Scientist: The target is a putative bacterial pre-16S rRNA nuclease: MRALGLDVGARRIGVALGDLEHGIAMPHGVVERAGIAQDVLAVRKLASELDATVVVVGRPLELDGRVGHRARRVQAFADALAEDAGDDLSVEAWDERFSTHAAERTLLAADVSRSRRKRTVDALAAQHILQGWIDAQRRRQQP

The starting binder is a nanobody: EVQLVESGGGVVQPGGSLRLSCVASRIPFDIAVMAWYRQTPGNQRDWLATINPESITMYADSVKGRFTVSRDNAKNTVYLQMNSLRPEDTALYYCRDDLLDYWGQGTLVTVSS

Folding the sequences together gives this model.
């Protein structure tokens, strides 16, 4: 099973690609946001191109655990994607607070440089979201 | 300027093998996530394989078992070993840096008897 991971931001969507067979997620790139309808089409096109049947949408929490404006933006996008999804694509939300990567400090810490590698950071954030979901799915397969 | 230069394409018989190379310059290759794509006329580019800095790989179902991606970080080079080639593998093959979204110019592979 191949999956996309998404880090949905205000201006960009980070994208990662992974599968349950290999148990690994990799950063893939970034989608520049152009509006919810256009963004949904772009994500569906990527899923088709990359043979993905699942889209995992990260729901970030503030560092203090609060649900903020980012979580609400993410939910609006996830709902729109799920409404447009057919039988060939499932959309799942992933709460980062339950992820084994929740403590990853180098990408989400307050002192991560934003000036130089915003696209790289977004894709790496998507990788960590997807890796957390993959790890959780593989644990559920174990007795 | 970032440059990705593919080479190694050519004409080969069905069942044959080719090894493609992609030399990258002016990117931080040791942390790059590199990929191979191919394109036939009138169609969009098809993803084939991805390799991360630790040499962990992923393959499209259509080439799994026949194609192998590898990298040599000392040479800033990624390779695509293509075995058991079929006429359907005839295409222009592209190297891509997935994080920076740079593409090479492509190298042509023709599989015909």
């Amino acid at each position: 099973m191949r999956a996309l991971g998404l880090d949905v931001g205000a201006r960009r969507i980070g994208v990662a690609l992974g599968d349950l067979e290999h148990g690994i997620a990799m950063p893939h790139g970034v989608v520049e946001r152009a509006g919810i309808a256009q963004d949904v089409l772009a994500v569906r096109k990527l899923a088709s191109e990359l043979d993905a049947t699942v889209v995992v949408v990260g729901r970030p929490l503030e560092l203090d655990g609060r649900v903020g404006h980012r979580a609400r933006r993410v939910q609006a996008f996830a709902d729109a994607l799920a409404e447009d999804a057919g039988d060939d694509l499932s959309v799942e939300a992933w709460d980062e607070r339950f992820s084994t990567h929740a403590a990853e400090r180098t990408l989400l810490a307050a002192d991560v440089s934003r000036s130089r590698r915003k696209r790289t950071v977004d894709a790496l954030a998507a990788q960590h979201i997807l890796q957390g979901w993959i790890d959780a799915q593989r644990r559920r397969q174990q007795p | 300027e970032v440059q990705l230069v593919e080479s190694g394409g050519g004409v080969v018989q069905p069942g044959g093998s080719l090894r493609l190379s992609c030399v990258a310059s002016r990117i931080p290759f040791d942390i790059a996530v590199m990929a191979w794509y191919r394109q036939t006329p009138g169609n969009q580019r098809d993803w084939l394989a991805t390799i991360n800095p630790e040499s962990i790989t992923m393959y499209a179902d259509s080439v799994k078992g026949r194609f192998t991606v590898s990298r040599d970080n000392a040479k800033n080079t990624v390779y695509l070993q293509m075995n058991s080639l079929r006429p359907e593998d005839t295409a222009l093959y592209y190297c891509r840096d997935d994080l920076l979204d740079y593409w090479g110019q492509g190298t042509l592979v023709t599989v015909s008897s």

Where do they meet?

Colleague: Every structure and outcome here is computed from modelled complexes, not measured. Numbering runs sequentially along each chain, without an antibody scheme. The binder's CDR2 and framework Trp47 cover target strands carrying Arg2, Leu17, Ile24 and Met26. CDR1 touches target Pro27, while CDR3 reaches from target Pro27 and His28 to helical Thr120.

Scientist: What does N52F+D101W do?

Colleague: Binder Asn52 rests on target Met26, and binder Asp101 grazes target Arg119. The pair gives a large predicted loss, with no reliable pose. The aromatic rings may be too bulky, though neither can be blamed alone.

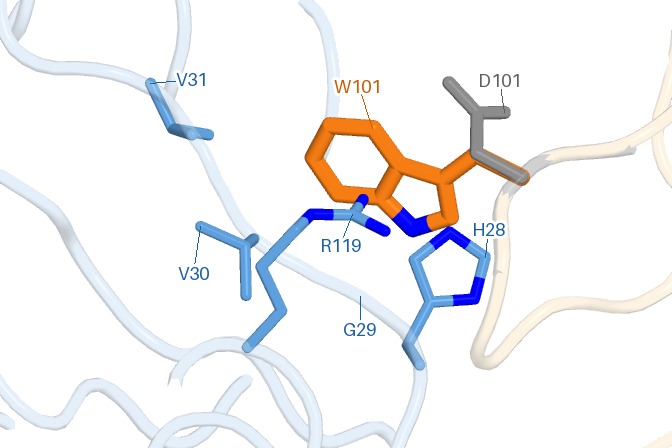
D101W overlaid on the earlier pose near target His28 and Arg119, with the old side chain gray, the new orange and target residues blue. In every panel, a dashed line is a polar contact in that particular model; only those that persist from model to model count as bonds in the text.

Scientist: What about V33D+R96K?

Colleague: Binder Val33 sits against target Pro27, and binder Arg96 brushes target His28. This design comes out far behind in the prediction and has no dependable placement. Burying a carboxylate against proline could be costly.

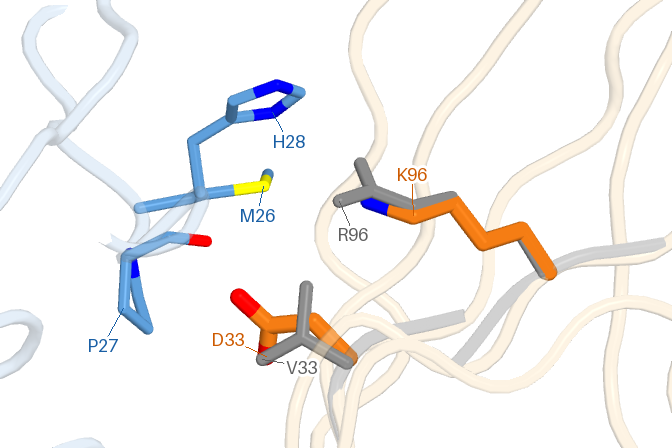
V33D+R96K on the earlier pose, beside target Met26, Pro27 and His28.

Scientist: And R96L+L99N+D101E?

Colleague: Binder Leu99 lies against target Pro27 and Thr120, while the other two lightly touch target His28 and Arg119. The predicted loss is large and the pose uncertain, so the starting design stays. Losing leucine's nonpolar packing may contribute.

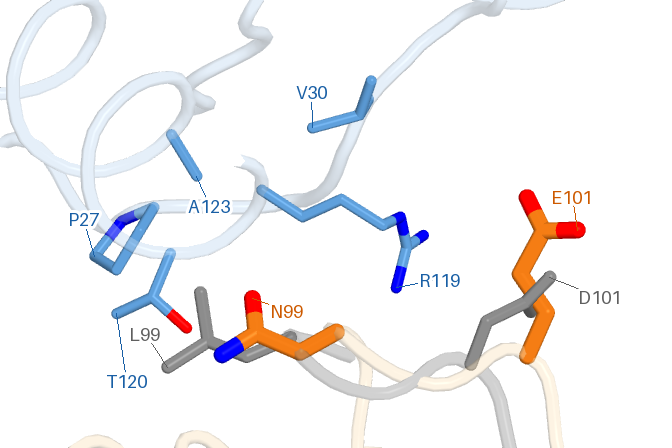
L99N+D101E on the earlier pose, near target Pro27, Arg119 and Thr120.

Scientist: How does T57I fare?

Colleague: Binder Thr57, in CDR2, only just reaches target His22. The substitution brings a predicted gain, making this design the current lead. Ile57 hydrogen-bonds to that histidine through its backbone, so the side chain may help indirectly by settling CDR2.

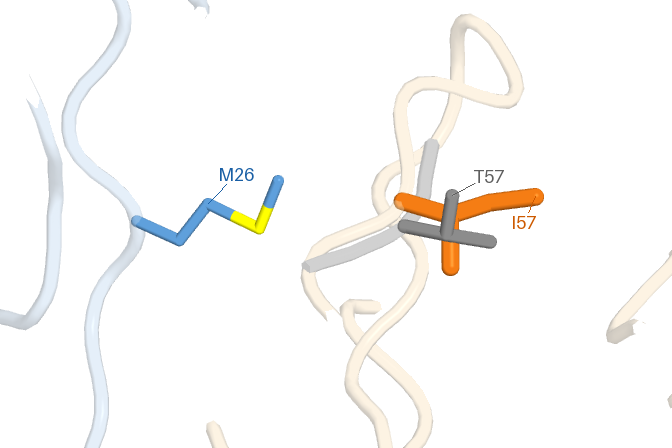
T57I with target Met26.

Scientist: What happens with R26Y+M58G+L99Q?

Colleague: Binder Arg26 skims target Ala110, and binder Met58 covers target Leu17, Gly18 and Met26. Binder Leu99 contacts target Pro27, Thr120 and Leu124, its backbone bonding to the threonine. The result is a large predicted loss, without a trustworthy pose. Stripping hydrophobic side chains from two patches is a plausible cause.

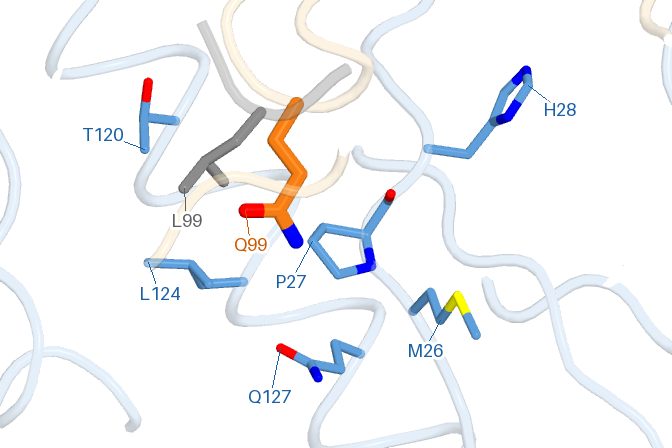
L99Q on the earlier pose, near target Pro27, Thr120 and Leu124.

Scientist: And Y59H+L100K+D101T?

Colleague: Binder Tyr59 makes a backbone hydrogen bond to target Arg2, as binder Leu100 and Asp101 do to target Arg116. The leucine also touches target Val112, and the aspartate forms a salt bridge with target Arg119. In the prediction, this falls far behind and cannot be placed reliably. Adding positive charge and removing negative charge probably suits these arginines poorly.

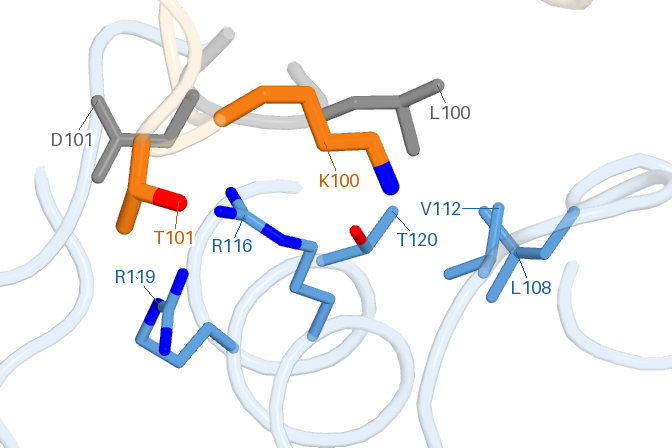
L100K+D101T on the earlier pose, near target Val112, Arg116 and Arg119.

Scientist: What of T50S+L100I?

Colleague: Binder Thr50 leans on target Met26, and binder Leu100 meets target Val112 and Arg116. The prediction is about level, so neither substitution is kept. Ser50 only grazes target Met26 and His28, while Ile100 keeps the valine contact without the arginine bond. Target His28 gains a hydrogen bond from binder Tyr37 and loses one from binder Arg96, so the changes may roughly cancel.

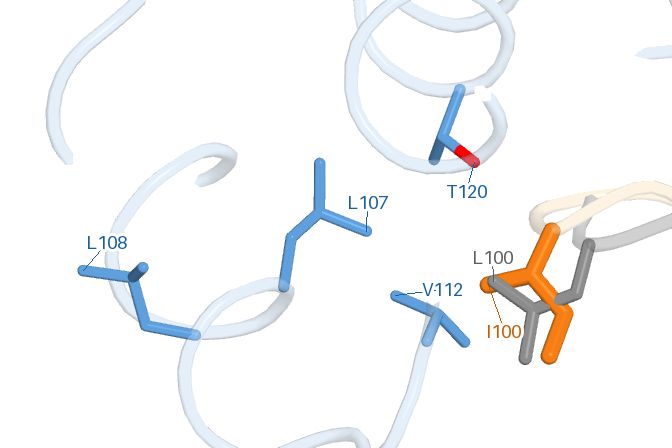
L100I among target Leu107, Leu108, Val112 and Thr120.

Scientist: What does F29D do?

Colleague: Binder Phe29, in CDR1, has no consistent target contact. Replacing it gives a large predicted loss and no credible pose. Contacts don't explain this, but the ring may support the loop's own fold.

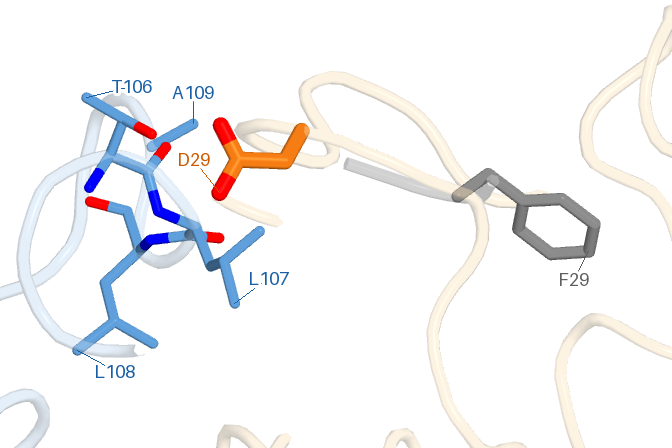
F29D on the earlier pose, near target Thr106 through Ala109.

Scientist: How about P28I+I56N+D98N?

Colleague: Binder Pro28 touches target Ala109, binder Ile56 spans target His22, Ile24 and Met26, and binder Asp98 meets target His28. This comes out far ahead in the prediction and becomes the current lead. Asn98 keeps the histidine contact and hydrogen-bonds to the backbone of target Pro27. Asn56 retains only target Ile24, and Ile28 brushes target Thr106 and Ala109. Binder Ile31 picks up target Thr106, while binder Val33 loses target Met26. An amide can donate a hydrogen bond where a carboxylate cannot, which may favor Asn98, although the three substitutions aren't separated.

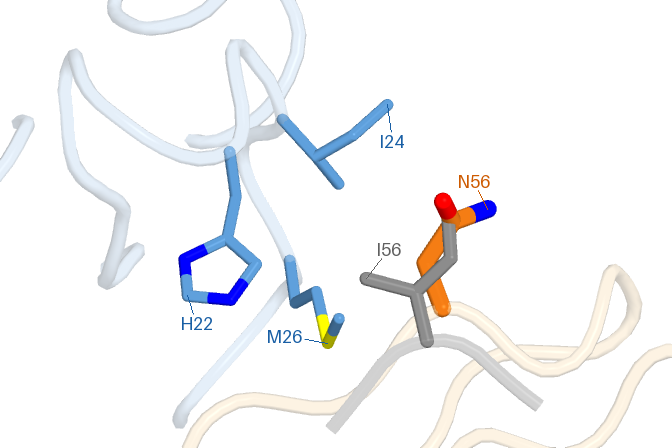
I56N beside target His22, Ile24 and Met26.

Scientist: And I31N+M58I?

Colleague: Binder Ile31 rests on target Thr106, and binder Met58 on target Leu17, Gly18 and Met26. A predicted gain makes this the current lead. Both positions keep those contacts. Asn31 adds a hydrogen bond to the backbone of target Leu107, and Ile58 also reaches target Arg2, Asp19 and Ile24. Target Leu108 now pairs backbones with binder Ile28 and contacts binder Leu99 and Leu100. A better anchored loop and fuller packing on the strands could both contribute.

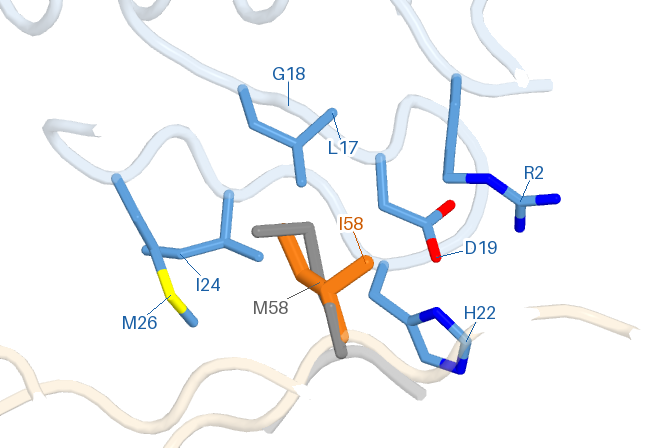
M58I among target Arg2, Leu17, Asp19, Ile24 and Met26.

Scientist: What comes of I27L+N52I+Y102Q?

Colleague: Binder Ile27 contacts target Ala109, binder Asn52 contacts target Met26, and binder Tyr102 lies against target Arg116 and hydrogen-bonds to it. There is a large predicted loss, with the pose unresolved. Losing the ring against arginine might matter, but so might either other substitution.

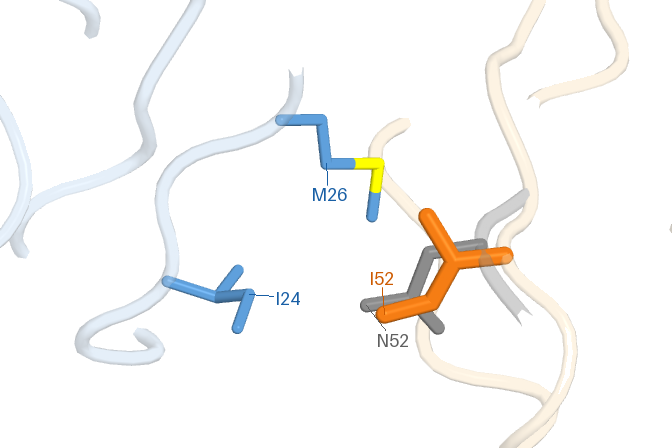
N52I on the earlier pose, beside target Ile24 and Met26.

Scientist: What about N31G+N52S+I58M?

Colleague: Binder Asn31 holds target Thr106 and Leu107, binder Asn52 touches target Met26, and binder Ile58 covers the patch around target Leu17. The design comes out behind in the prediction, and its pose shifts. Gly31 merely skims target Val112, Arg116 and Thr120, Ser52 meets target Met26 and Pro27, and Met58 misses target Arg2 and Ile24. Binder Val33 and Thr50 gain target His28, but binder Ile28 releases target Leu107 and Leu108, apparently a poor trade.

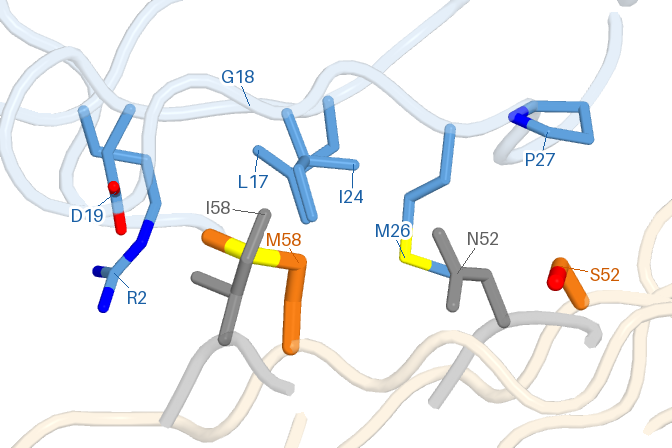
N52S+I58M near target Arg2, Leu17, Ile24, Met26 and Pro27.

Scientist: And I58S?

Colleague: Binder Ile58 touches target Arg2, Leu17, Gly18, Asp19, Ile24 and Met26. Serine brings a large predicted loss and no reliable placement. This patch seems to need hydrophobic bulk, consistent with methionine being tolerated and the glycine design faring badly.

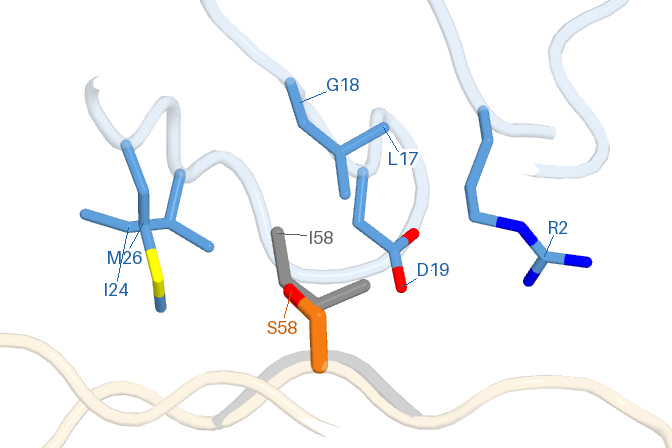
I58S on the earlier pose, among target Arg2, Leu17, Ile24 and Met26.

Scientist: How does R96K do alone?

Colleague: In the current lead, binder Arg96 hydrogen-bonds to the backbone of target His28. Lysine comes out behind in the prediction. It hardly reaches that histidine, and binder Ile28 loses target Leu107 and Leu108. Since the charge is unchanged, arginine's reach and bonding geometry probably matter.

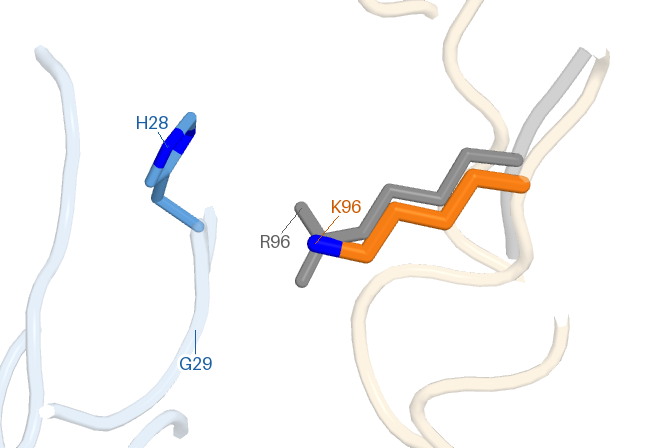
R96K beside target His28 and Gly29.

Scientist: What does R26K+N56Y do?

Colleague: Binder Arg26 grazes target Ala109 and Ala110, and binder Asn56 sits on target Ile24. The pair gives a predicted loss and a different pose. Lys26 bonds through its backbone to target Thr106 and Leu107 and contacts target Leu108, while Tyr56 meets target His22. These contacts seemingly don't repay the rearrangement.

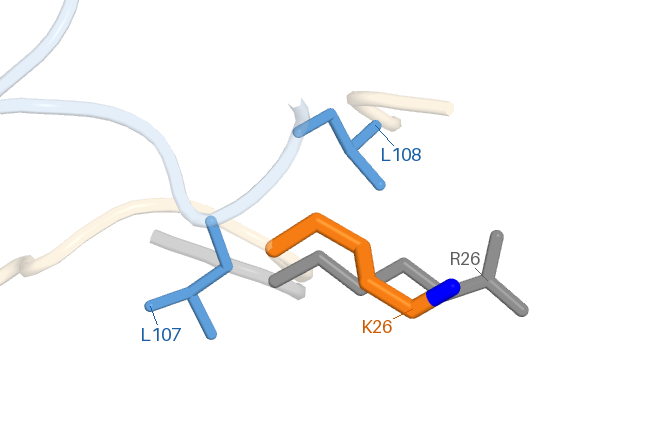
R26K near target Leu107 and Leu108, with the old binder overlaid on the new pose.

Scientist: And N98T?

Colleague: Binder Asn98 bonds to the backbone of target Pro27 and rests on target His28. The prediction puts threonine far behind. It still touches the histidine but bonds to that residue's backbone instead. Binder Ile28 and Asn31 lose their bonds to target Leu108 and Leu107, although binder Lys64 gains a salt bridge with target Glu21. The shorter side chain may pull the binder out of alignment with the target loop.

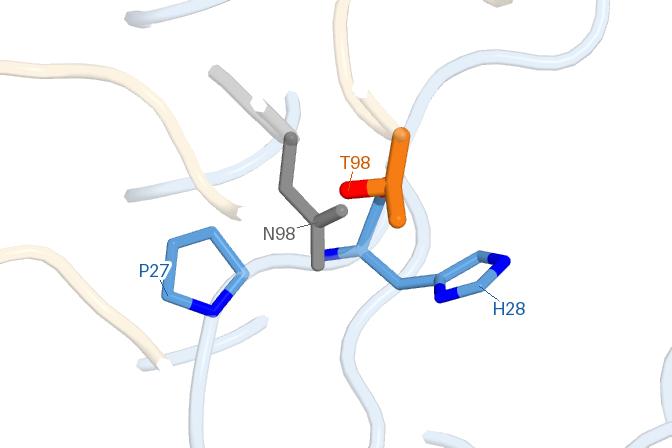
N98T beside target Pro27 and His28.

Scientist: What about I28T+N98V+Y102W?

Colleague: Binder Ile28 grips target Leu107 and Leu108, binder Asn98 engages target Pro27 and His28, and binder Tyr102 holds target Arg116. A large predicted loss follows, without a dependable pose. Valine's side chain cannot hydrogen-bond, which may be one cause among several.

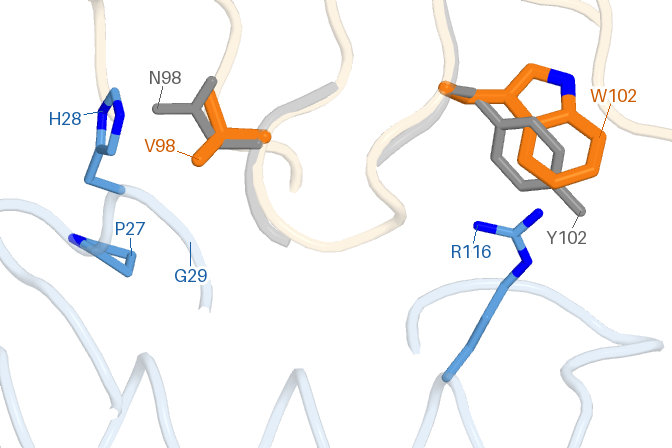
N98V+Y102W on the earlier pose, near target Pro27, His28 and Arg116.

Scientist: How does N52I fare alone?

Colleague: Binder Asn52 lies against target Met26. Isoleucine comes out far behind in the prediction, with no convincing pose, so it could account for the earlier loss with I27L+N52I+Y102Q. The phenylalanine design also lacks a reliable pose whereas the serine design keeps one, suggesting that this position prefers a small polar residue.

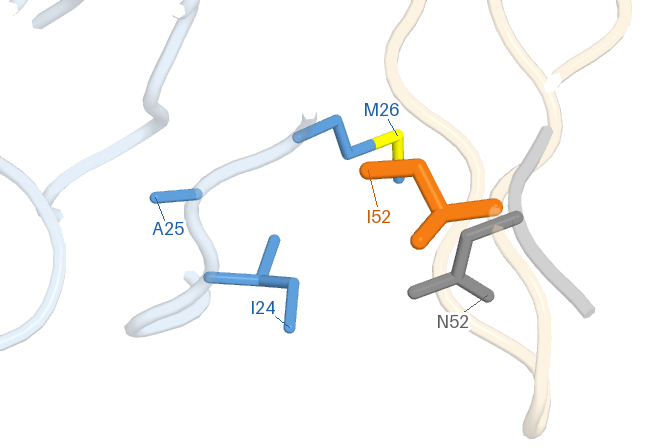
N52I on the earlier pose, beside target Ile24, Ala25 and Met26.

Scientist: Which design is best overall?

Colleague: The one carrying P28I+I31N+I56N+T57I+M58I+D98N, which is far ahead of the start in the prediction and has a confidently modelled interface: EVQLVESGGGVVQPGGSLRLSCVASRIIFDNAVMAWYRQTPGNQRDWLATINPESNIIYADSVKGRFTVSRDNAKNTVYLQMNSLRPEDTALYYCRDNLLDYWGQGTLVTVSS

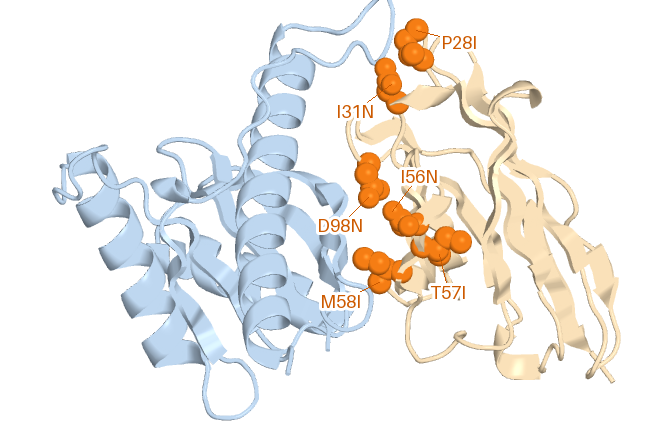
The whole complex, with the target pale blue, the binder pale orange and substituted side chains as orange spheres.

Scientist: So what does this target want from a binder?

Colleague: The predictions favor hydrophobic cover on the strands around target Leu17 and Met26, supplied by binder Trp47 and Ile58, with compact, polar Asn52 alongside. At target Pro27 and His28, they favor hydrogen-bond donors that reach the backbone, binder Asn98 and Arg96, flanked by nonpolar Val33 and Leu99.

The target loop from Thr106 to Val112 is held by binder Ile28 and Asn31 through packing and hydrogen bonds to its backbone, with binder Leu99 and Leu100 against target Leu108. Target Arg116 and Arg119 pair with the binder's aromatic Tyr102 and acidic Asp101. Many of these preferences rest on contacts or grouped substitutions, so they are tentative.

Single substitutions give the clearest guidance. In the binder, the predictions favor Ile57 and disfavor serine at 58, isoleucine at 52, threonine at 98, lysine at 96 and aspartate in place of Phe29, even though that ring has no steady contact with the target.